Engineer: Which surface of the target, a DUF4265 domain-containing protein from Micromonosporaceae, does this 94-residue minibinder cover?

Target: MTVVQVHFDLPVEHGGWPPVTVESLRAEPVGDDVVRLSGPPRFAFGVSSGDLIRVERDADGRHWATELVAWSGRCTIRVVPFGSGPLRGSLQRVLDAFELFGVCGEGIQQYGIVTLDVPADADLTGVQRVLRTGARDGWWDYEEGCVGDAWLAAAPG

Starting binder: DLRRAFEEALAAMRDYAREHGGEAPSAPETPRDRLRLLRDGYVMLYEGKDSPALRRALDRAREASERSGSGESPFELAFRLYKAFRRRARERAQ

Predicted starting complex, target first:
């Protein structure tokens, strides 16, 4: 079983986000120049865990992402709990809030961010309700790093 | 101190709005209000006419907020700014 690192260039915007210019993600080779991502990105936009990505090798042998071949159907949501908010910036408490939906994720303590990996068959309306309620009540801010039509159609009413 | 830094930032933003147009901000009452004030101030600065005075006041308030011991991360503001600019870019593409 081969695991490779796939590198994504990250454009940095005003204010210093994302805080890095390159992100490396674990992936499995599944074709000559195609890999499957093993988990959600921390910063890269428009990709999710399980996505098939076309890669090119550079002179040093590194794999660089060039094209999304196929979206896995999983969504990537990033959550930043406020230090002054009710969770007091706790990344684990963010993960706990979504556990019952079958949502997994990773807290990145260095940057105070949680990346959520939302299965395609999750209760998308429920996940969005929790996200929106938390944002309304000052628990966190969040972004939809990678979502699809089912997510958009499931927005709570 | 935290109070003085945000009073100065608020005054600088009001001066900027008077001089260049725009909505005058309200005084922040909560940590959430303070974060919103900083976000709005940096948006004014980055999308409007450059103002060294506004930049200095916002930077001092941001630094004071980070030192306050409330657990605020320097990345909280950066994330909110990034999200705001990404949203505007998406809307322009439509």
């Amino acid at each position: 079983m081969t695991v490779v690192q796939v590198h994504f260039d990250l454009p940095v915007e005003h204010g210093g986000w994302p805080p890095v210019t390159v992100e490396s993600l674990r992936a499995e080779p599944v074709g000559d120049d195609v890999v499957r991502l093993s988990g959600p990105p921390r910063f890269a936009f428009g990709v999710s865990s399980g996505d098939l990505i076309r890669v090119e090798r550079d002179a040093d042998g590194r794999h660089w992402a060039t094209e999304l071949v196929a979206w896995s159907g999983r969504c990537t949501i990033r959550v930043v709990p406020f230090g002054s908010g009710p969770l007091r910036g706790s990344l684990q408490r963010v993960l706990d809030a979504f556990e019952l939906f079958g949502v997994c994720g990773e807290g990145i303590q260095q940057y105070g961010i949680v990346t959520l990996d939302v299965p395609a068959d999750a209760d998308l309306t429920g996940v969005q309700r929790v996200l929106r309620t938390g944002a309304r009540d000052g628990w966190w801010d969040y972004e939809e790093g990678c979502v699809g039509d089912a997510w958009l159609a499931a927005a709570p009413g | 101190d935290l109070r003085r830094a945000f009073e100065e930032a608020l005054a600088a933003m009001r001066d900027y709005a008077r001089e260049h147009g725009g909505e005058a901000p309200s005084a922040p009452e909560t940590p959430r209000d303070r974060l919103r004030l900083l976000r709005d101030g940096y948006v004014m600065l980055y999308e409007g006419k450059d103002s060294p005075a506004l930049r200095r006041a916002l930077d001092r308030a941001r630094e004071a907020s980070e030192r306050s011991g409330s657990g605020e991360s320097p990345f909280e503001l950066a994330f909110r700014l990034y999200k705001a600019f990404r949203r505007r870019a998406r809307e322009r593409a439509q």

Analyst: Its second and fourth helices cover strands and neighboring loops with exposed aromatic and acidic side chains. All structures and outcomes here are computed predictions, untested by experiment.

Engineer: What happens with G41A and E76H?

Analyst: Gly41 in helix 2 has no steady target contact, while Glu76 in helix 4 touches target Phe82 and hydrogen-bonds to the Gly83 backbone. The pair is predicted to diminish binding sharply. No reliable bound arrangement emerges, and neither mutation can be singled out.

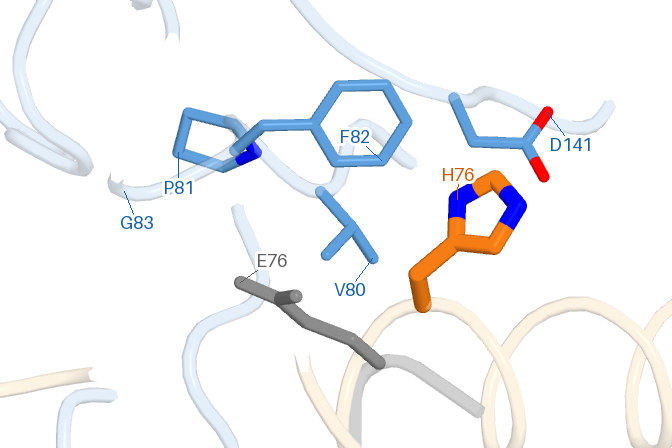
E76H near target Phe82 and Gly83, with the old side chain gray, the new one orange and target residues blue. Here and below, any dashes link polar atoms that lie close in one sampled model; the text follows the consensus of the predictions, so the two can differ.

Engineer: And F79W, on the starting design?

Analyst: Phe79 in helix 4 nestles among target Trp17, Val80, Asp141, Tyr142 and Glu143. Predicted binding is about unchanged. Tryptophan keeps those neighbors and hydrogen-bonds to Asp141, but gains and losses elsewhere may cancel. The start remains the current lead.

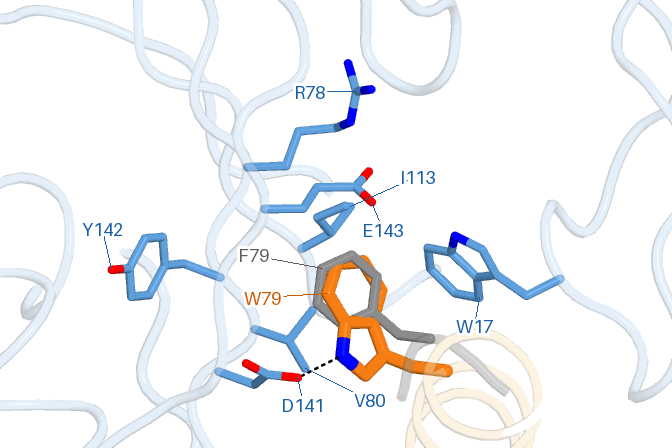
F79W among target Trp17, Val80 and Asp141.

Engineer: What about Y46D with Y82L?

Analyst: Tyr46 in helix 2 rests on target His14, and Tyr82 in helix 4 on target Glu13 and Trp17. Binding is predicted to diminish greatly. Removing two rings from one target loop may cost too much, though there is no dependable complex to inspect.

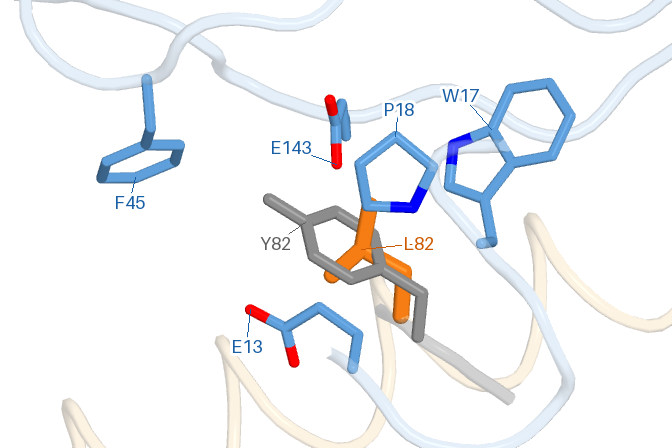
Y82L beside target Glu13 and Trp17.

Engineer: How does Y46R fare alone?

Analyst: Replacing the ring against target His14 leaves predicted binding essentially level. Arginine also lies against His14, suggesting that this contact needs no aromatic partner. The current lead stays.

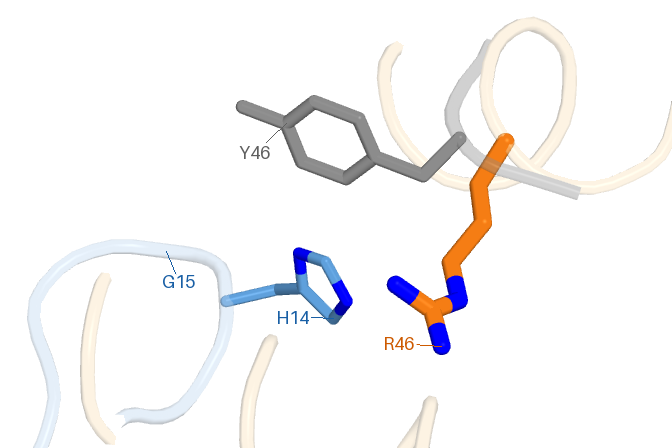
Y46R beside target His14 and Gly15.

Engineer: And L35R with Y82N?

Analyst: Leu35 in helix 2 touches target Phe82, while Tyr82 meets target Glu13 and Trp17. This design is predicted to boost binding and becomes the current lead. Arg35 keeps the Phe82 contact and hydrogen-bonds to target Ser84; Asn82 touches Trp17 and hydrogen-bonds to its backbone. Both plausibly suit exposed loops with polar groups available, but their contributions cannot be separated.

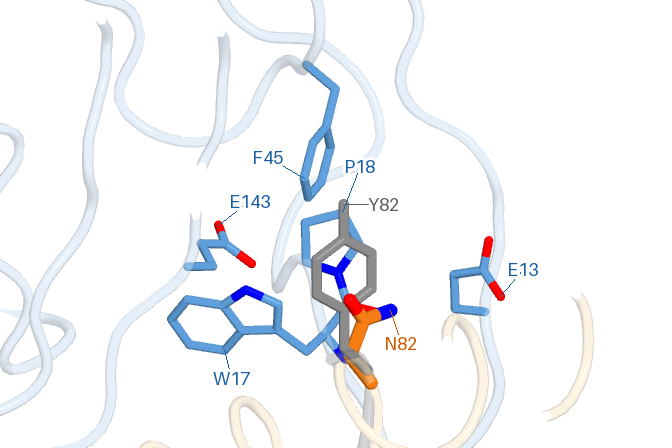
Y82N beside target Glu13 and Trp17.

Engineer: What does F79W do in this background?

Analyst: Phe79 now touches target Ile113 as well as its earlier partners. Here the mutation is predicted to diminish binding severely. Tryptophan reaches target Arg78 and hydrogen-bonds to Asp141, but binder Arg80 loses its packing against target Phe82 and Asp141. The larger ring may displace its neighbor, at a cost that depends on the surrounding sequence.

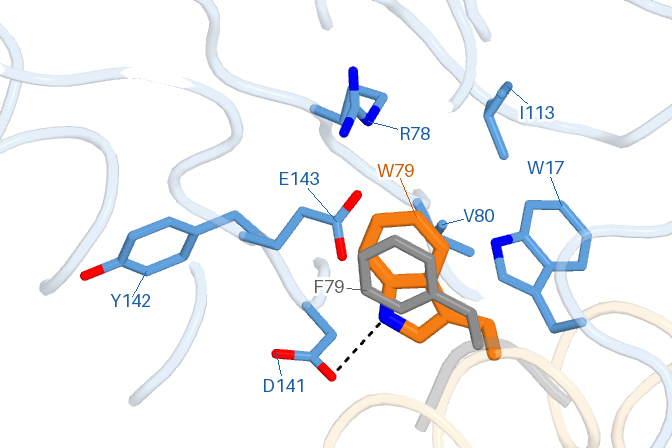
F79W among target Arg78, Ile113 and Asp141.

Engineer: What comes of A24F and R35A?

Analyst: Ala24, in a binder loop, has no lasting target contact; Arg35 engages target Phe82 and Ser84. Predicted binding is greatly diminished, with no trustworthy placement of the binder. Losing arginine's reach could explain this, but Phe24 may contribute.

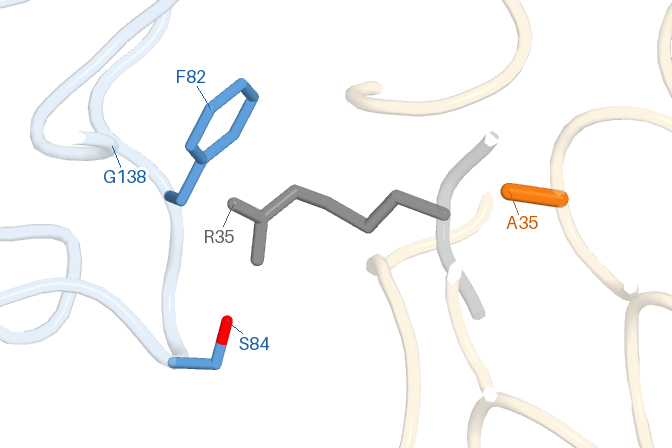
R35A near target Phe82 and Ser84.

Engineer: And E76W?

Analyst: Glu76 lies against target Val80 and Phe82 and hydrogen-bonds to the Gly83 backbone. The swap is predicted to diminish binding. Tryptophan loses that bond and only grazes both side chains, so its bulk apparently buys no useful packing.

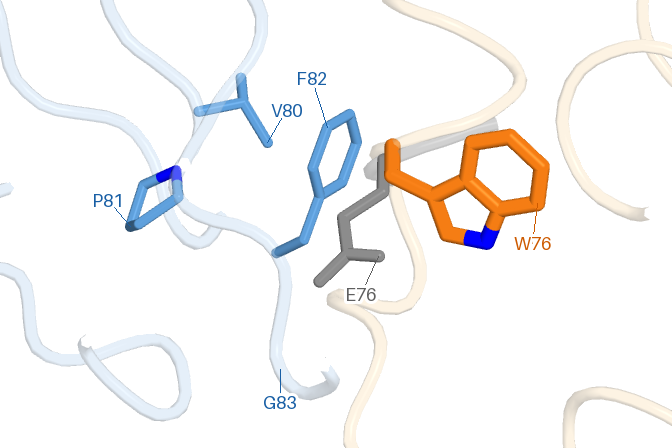
E76W near target Val80, Phe82 and Gly83.

Engineer: How about Y46E with F85L?

Analyst: Tyr46 and helix 4's Phe85 both lean on target His14. Together the mutations are predicted to boost binding, and both carry forward. Leu85 keeps the contact, Glu46 just brushes His14, and binder Leu81 reaches target Gly15. Smaller side chains may let this loop settle closer, though neither mutation is isolated.

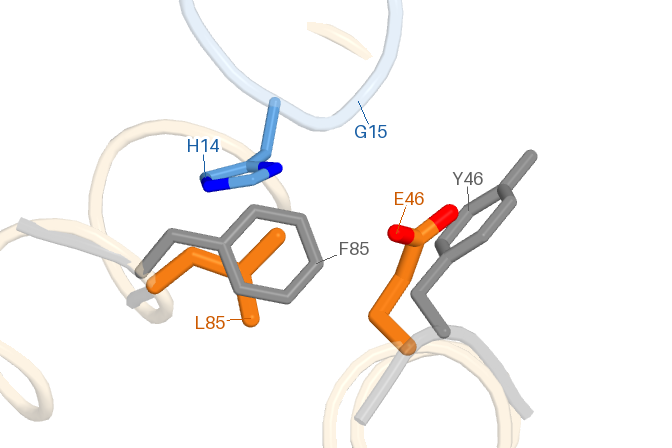
Y46E and F85L around target His14 and Gly15.

Engineer: What does R35P do?

Analyst: It removes the arginine touching target Phe82 and Ser84, and binding is predicted to diminish. Proline makes no stable contact, and binder Arg32 loses its hydrogen bond to the target's Arg136 backbone. Lacking a backbone NH, proline may also distort helix 2.

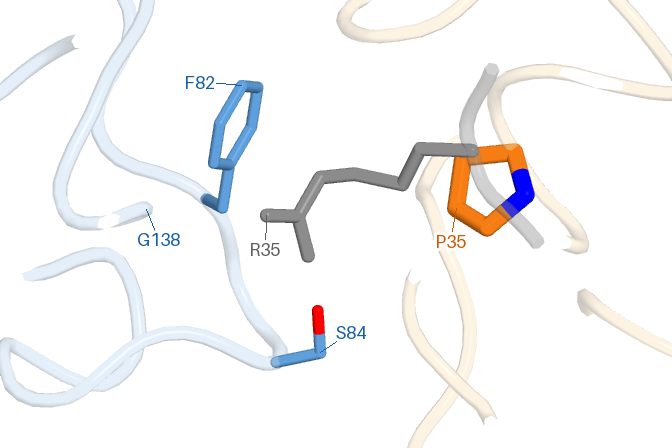
R35P near target Phe82, Ser84 and Gly138.

Engineer: And N82F?

Analyst: In the current lead, Asn82 sits against target Glu13 and Trp17. Phenylalanine is predicted to diminish binding steeply. It adds contacts with target Pro18 and Phe45, but binder Leu81 leaves target Gly15, and binder Arg86 loses its salt bridge to target Glu143. The ring may gain its contacts at its neighbors' expense.

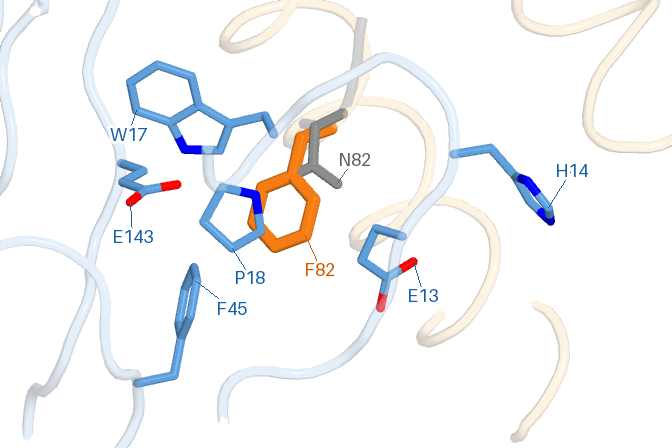
N82F among target Trp17, Pro18 and Phe45.

Engineer: What about F79L?

Analyst: Phe79 spans target Trp17, Val80 and the strand from Asp141 to Glu143. Greatly diminished binding is predicted, and no convincing complex forms. Leucine probably cannot fill the space that the flat ring covers.

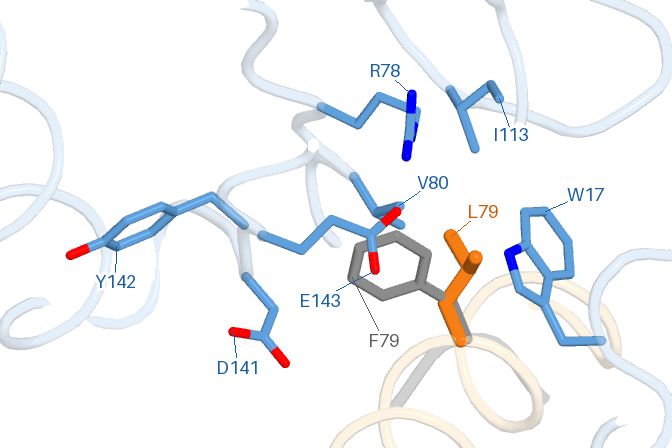
F79L, laid onto the earlier design's pose, among target Trp17, Val80 and Tyr142.

Engineer: How does R80V compare?

Analyst: Arg80 in helix 4 rests against target Phe82 and Asp141. Valine is predicted to boost binding and joins the current lead. It keeps both contacts, while binder Pro31 meets target Ser84 and binder Arg62 hydrogen-bonds to the target's Gly15 backbone. A compact nonpolar group may provide the packing without immobilizing a long, flexible side chain.

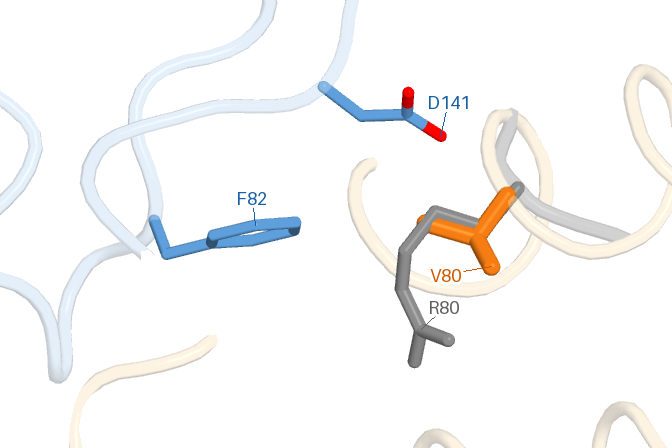
R80V beside target Phe82 and Asp141.

Engineer: And F75L with A78T?

Analyst: Both sit in helix 4, where Phe75 covers target Trp17, Pro19 and Tyr111, and Ala78 touches Trp17. The combination is predicted to diminish binding. Leu75 loses Pro19, although Thr78 adds target Gly16. Reduced ring coverage or threonine's poorer fit to a helix could be responsible.

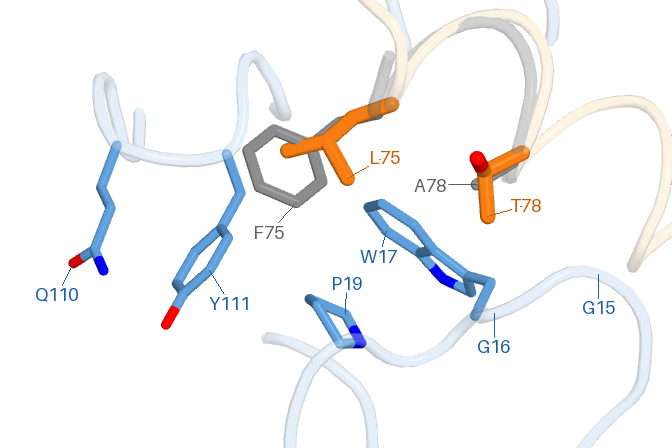
F75L and A78T near target Gly16, Trp17, Pro19 and Tyr111.

Engineer: What about E76H by itself?

Analyst: Glu76 touches target Phe82 and hydrogen-bonds to the Gly83 backbone. Histidine is predicted to boost binding and is kept. It lies against target Val80 and Phe82 and bonds to the Gly112 backbone instead, suggesting that a small polar ring suits this spot. Its earlier result may therefore reflect G41A or the different background.

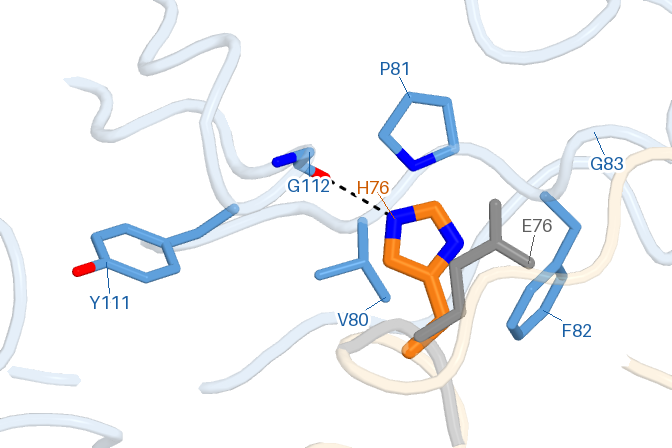
E76H among target Val80, Phe82 and Gly112.

Engineer: And E72N with F75Y?

Analyst: Glu72, in a binder loop, skims target Ser84; Phe75 covers target Trp17, Pro19 and Tyr111. Binding is predicted to diminish. Tyr75 keeps those partners and Asn72 grazes target Phe82 and Ser84, but the backbone hydrogen bond between binder Gly71 and target Gly83 disappears. Either mutation might shift that binder loop.

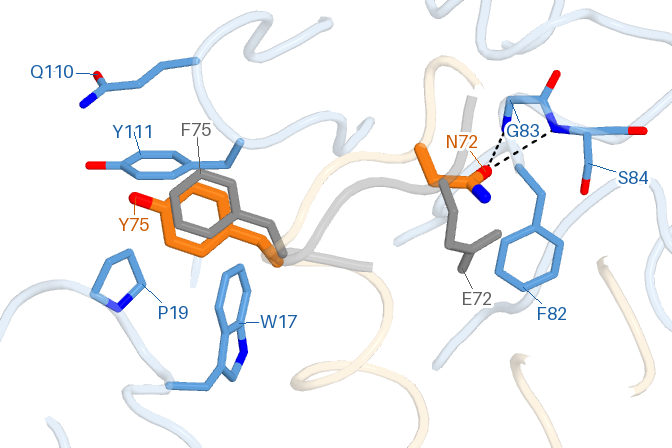
F75Y and E72N near target Trp17, Gly83, Ser84 and Tyr111.

Engineer: Which design comes out best overall?

Analyst: The one carrying L35R, Y46E, E76H, R80V, Y82N and F85L, which together are predicted to boost binding greatly over the start.

Final binder: DLRRAFEEALAAMRDYAREHGGEAPSAPETPRDRRRLLRDGYVMLEEGKDSPALRRALDRAREASERSGSGESPFHLAFVLNKALRRRARERAQ

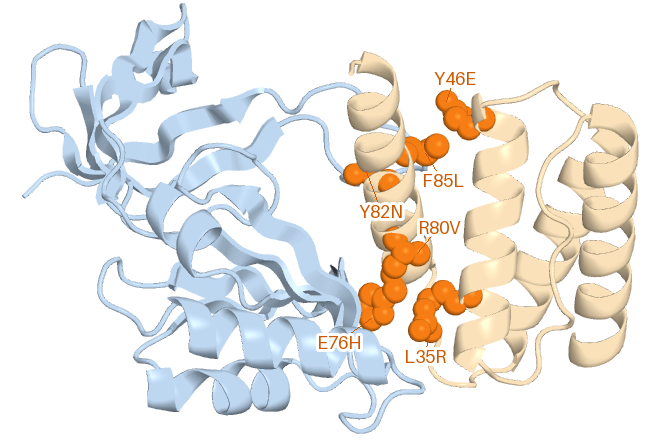
The final complex, with the target pale blue, the binder pale orange and side chains that differ from the start as orange spheres.

Engineer: So what does this target want from a binder?

Analyst: The predictions favor an interface carried by helix 4, with Phe79 between target Trp17 and the strands, and Phe75 over target Pro19 and Tyr111. Around these rings they favor modest side chains: binder His76 and Val80 against target Phe82, Asn82 hydrogen-bonding to the target's Trp17 loop, and Leu85 against target His14. Binder Lys83 and Arg86, never varied, form salt bridges with target Asp141 and Glu143. From helix 2, a long Arg35 reaches target Phe82, while Glu46 hydrogen-bonds to target His14 in the final complex.

They disfavor leucine or tryptophan at binder position 79, tryptophan at 76, phenylalanine at 82 and proline at 35. Paired mutations also argue, less directly, against replacing Phe75 or shortening Arg35. Above all, they disfavor extra bulk that costs neighboring residues their contacts.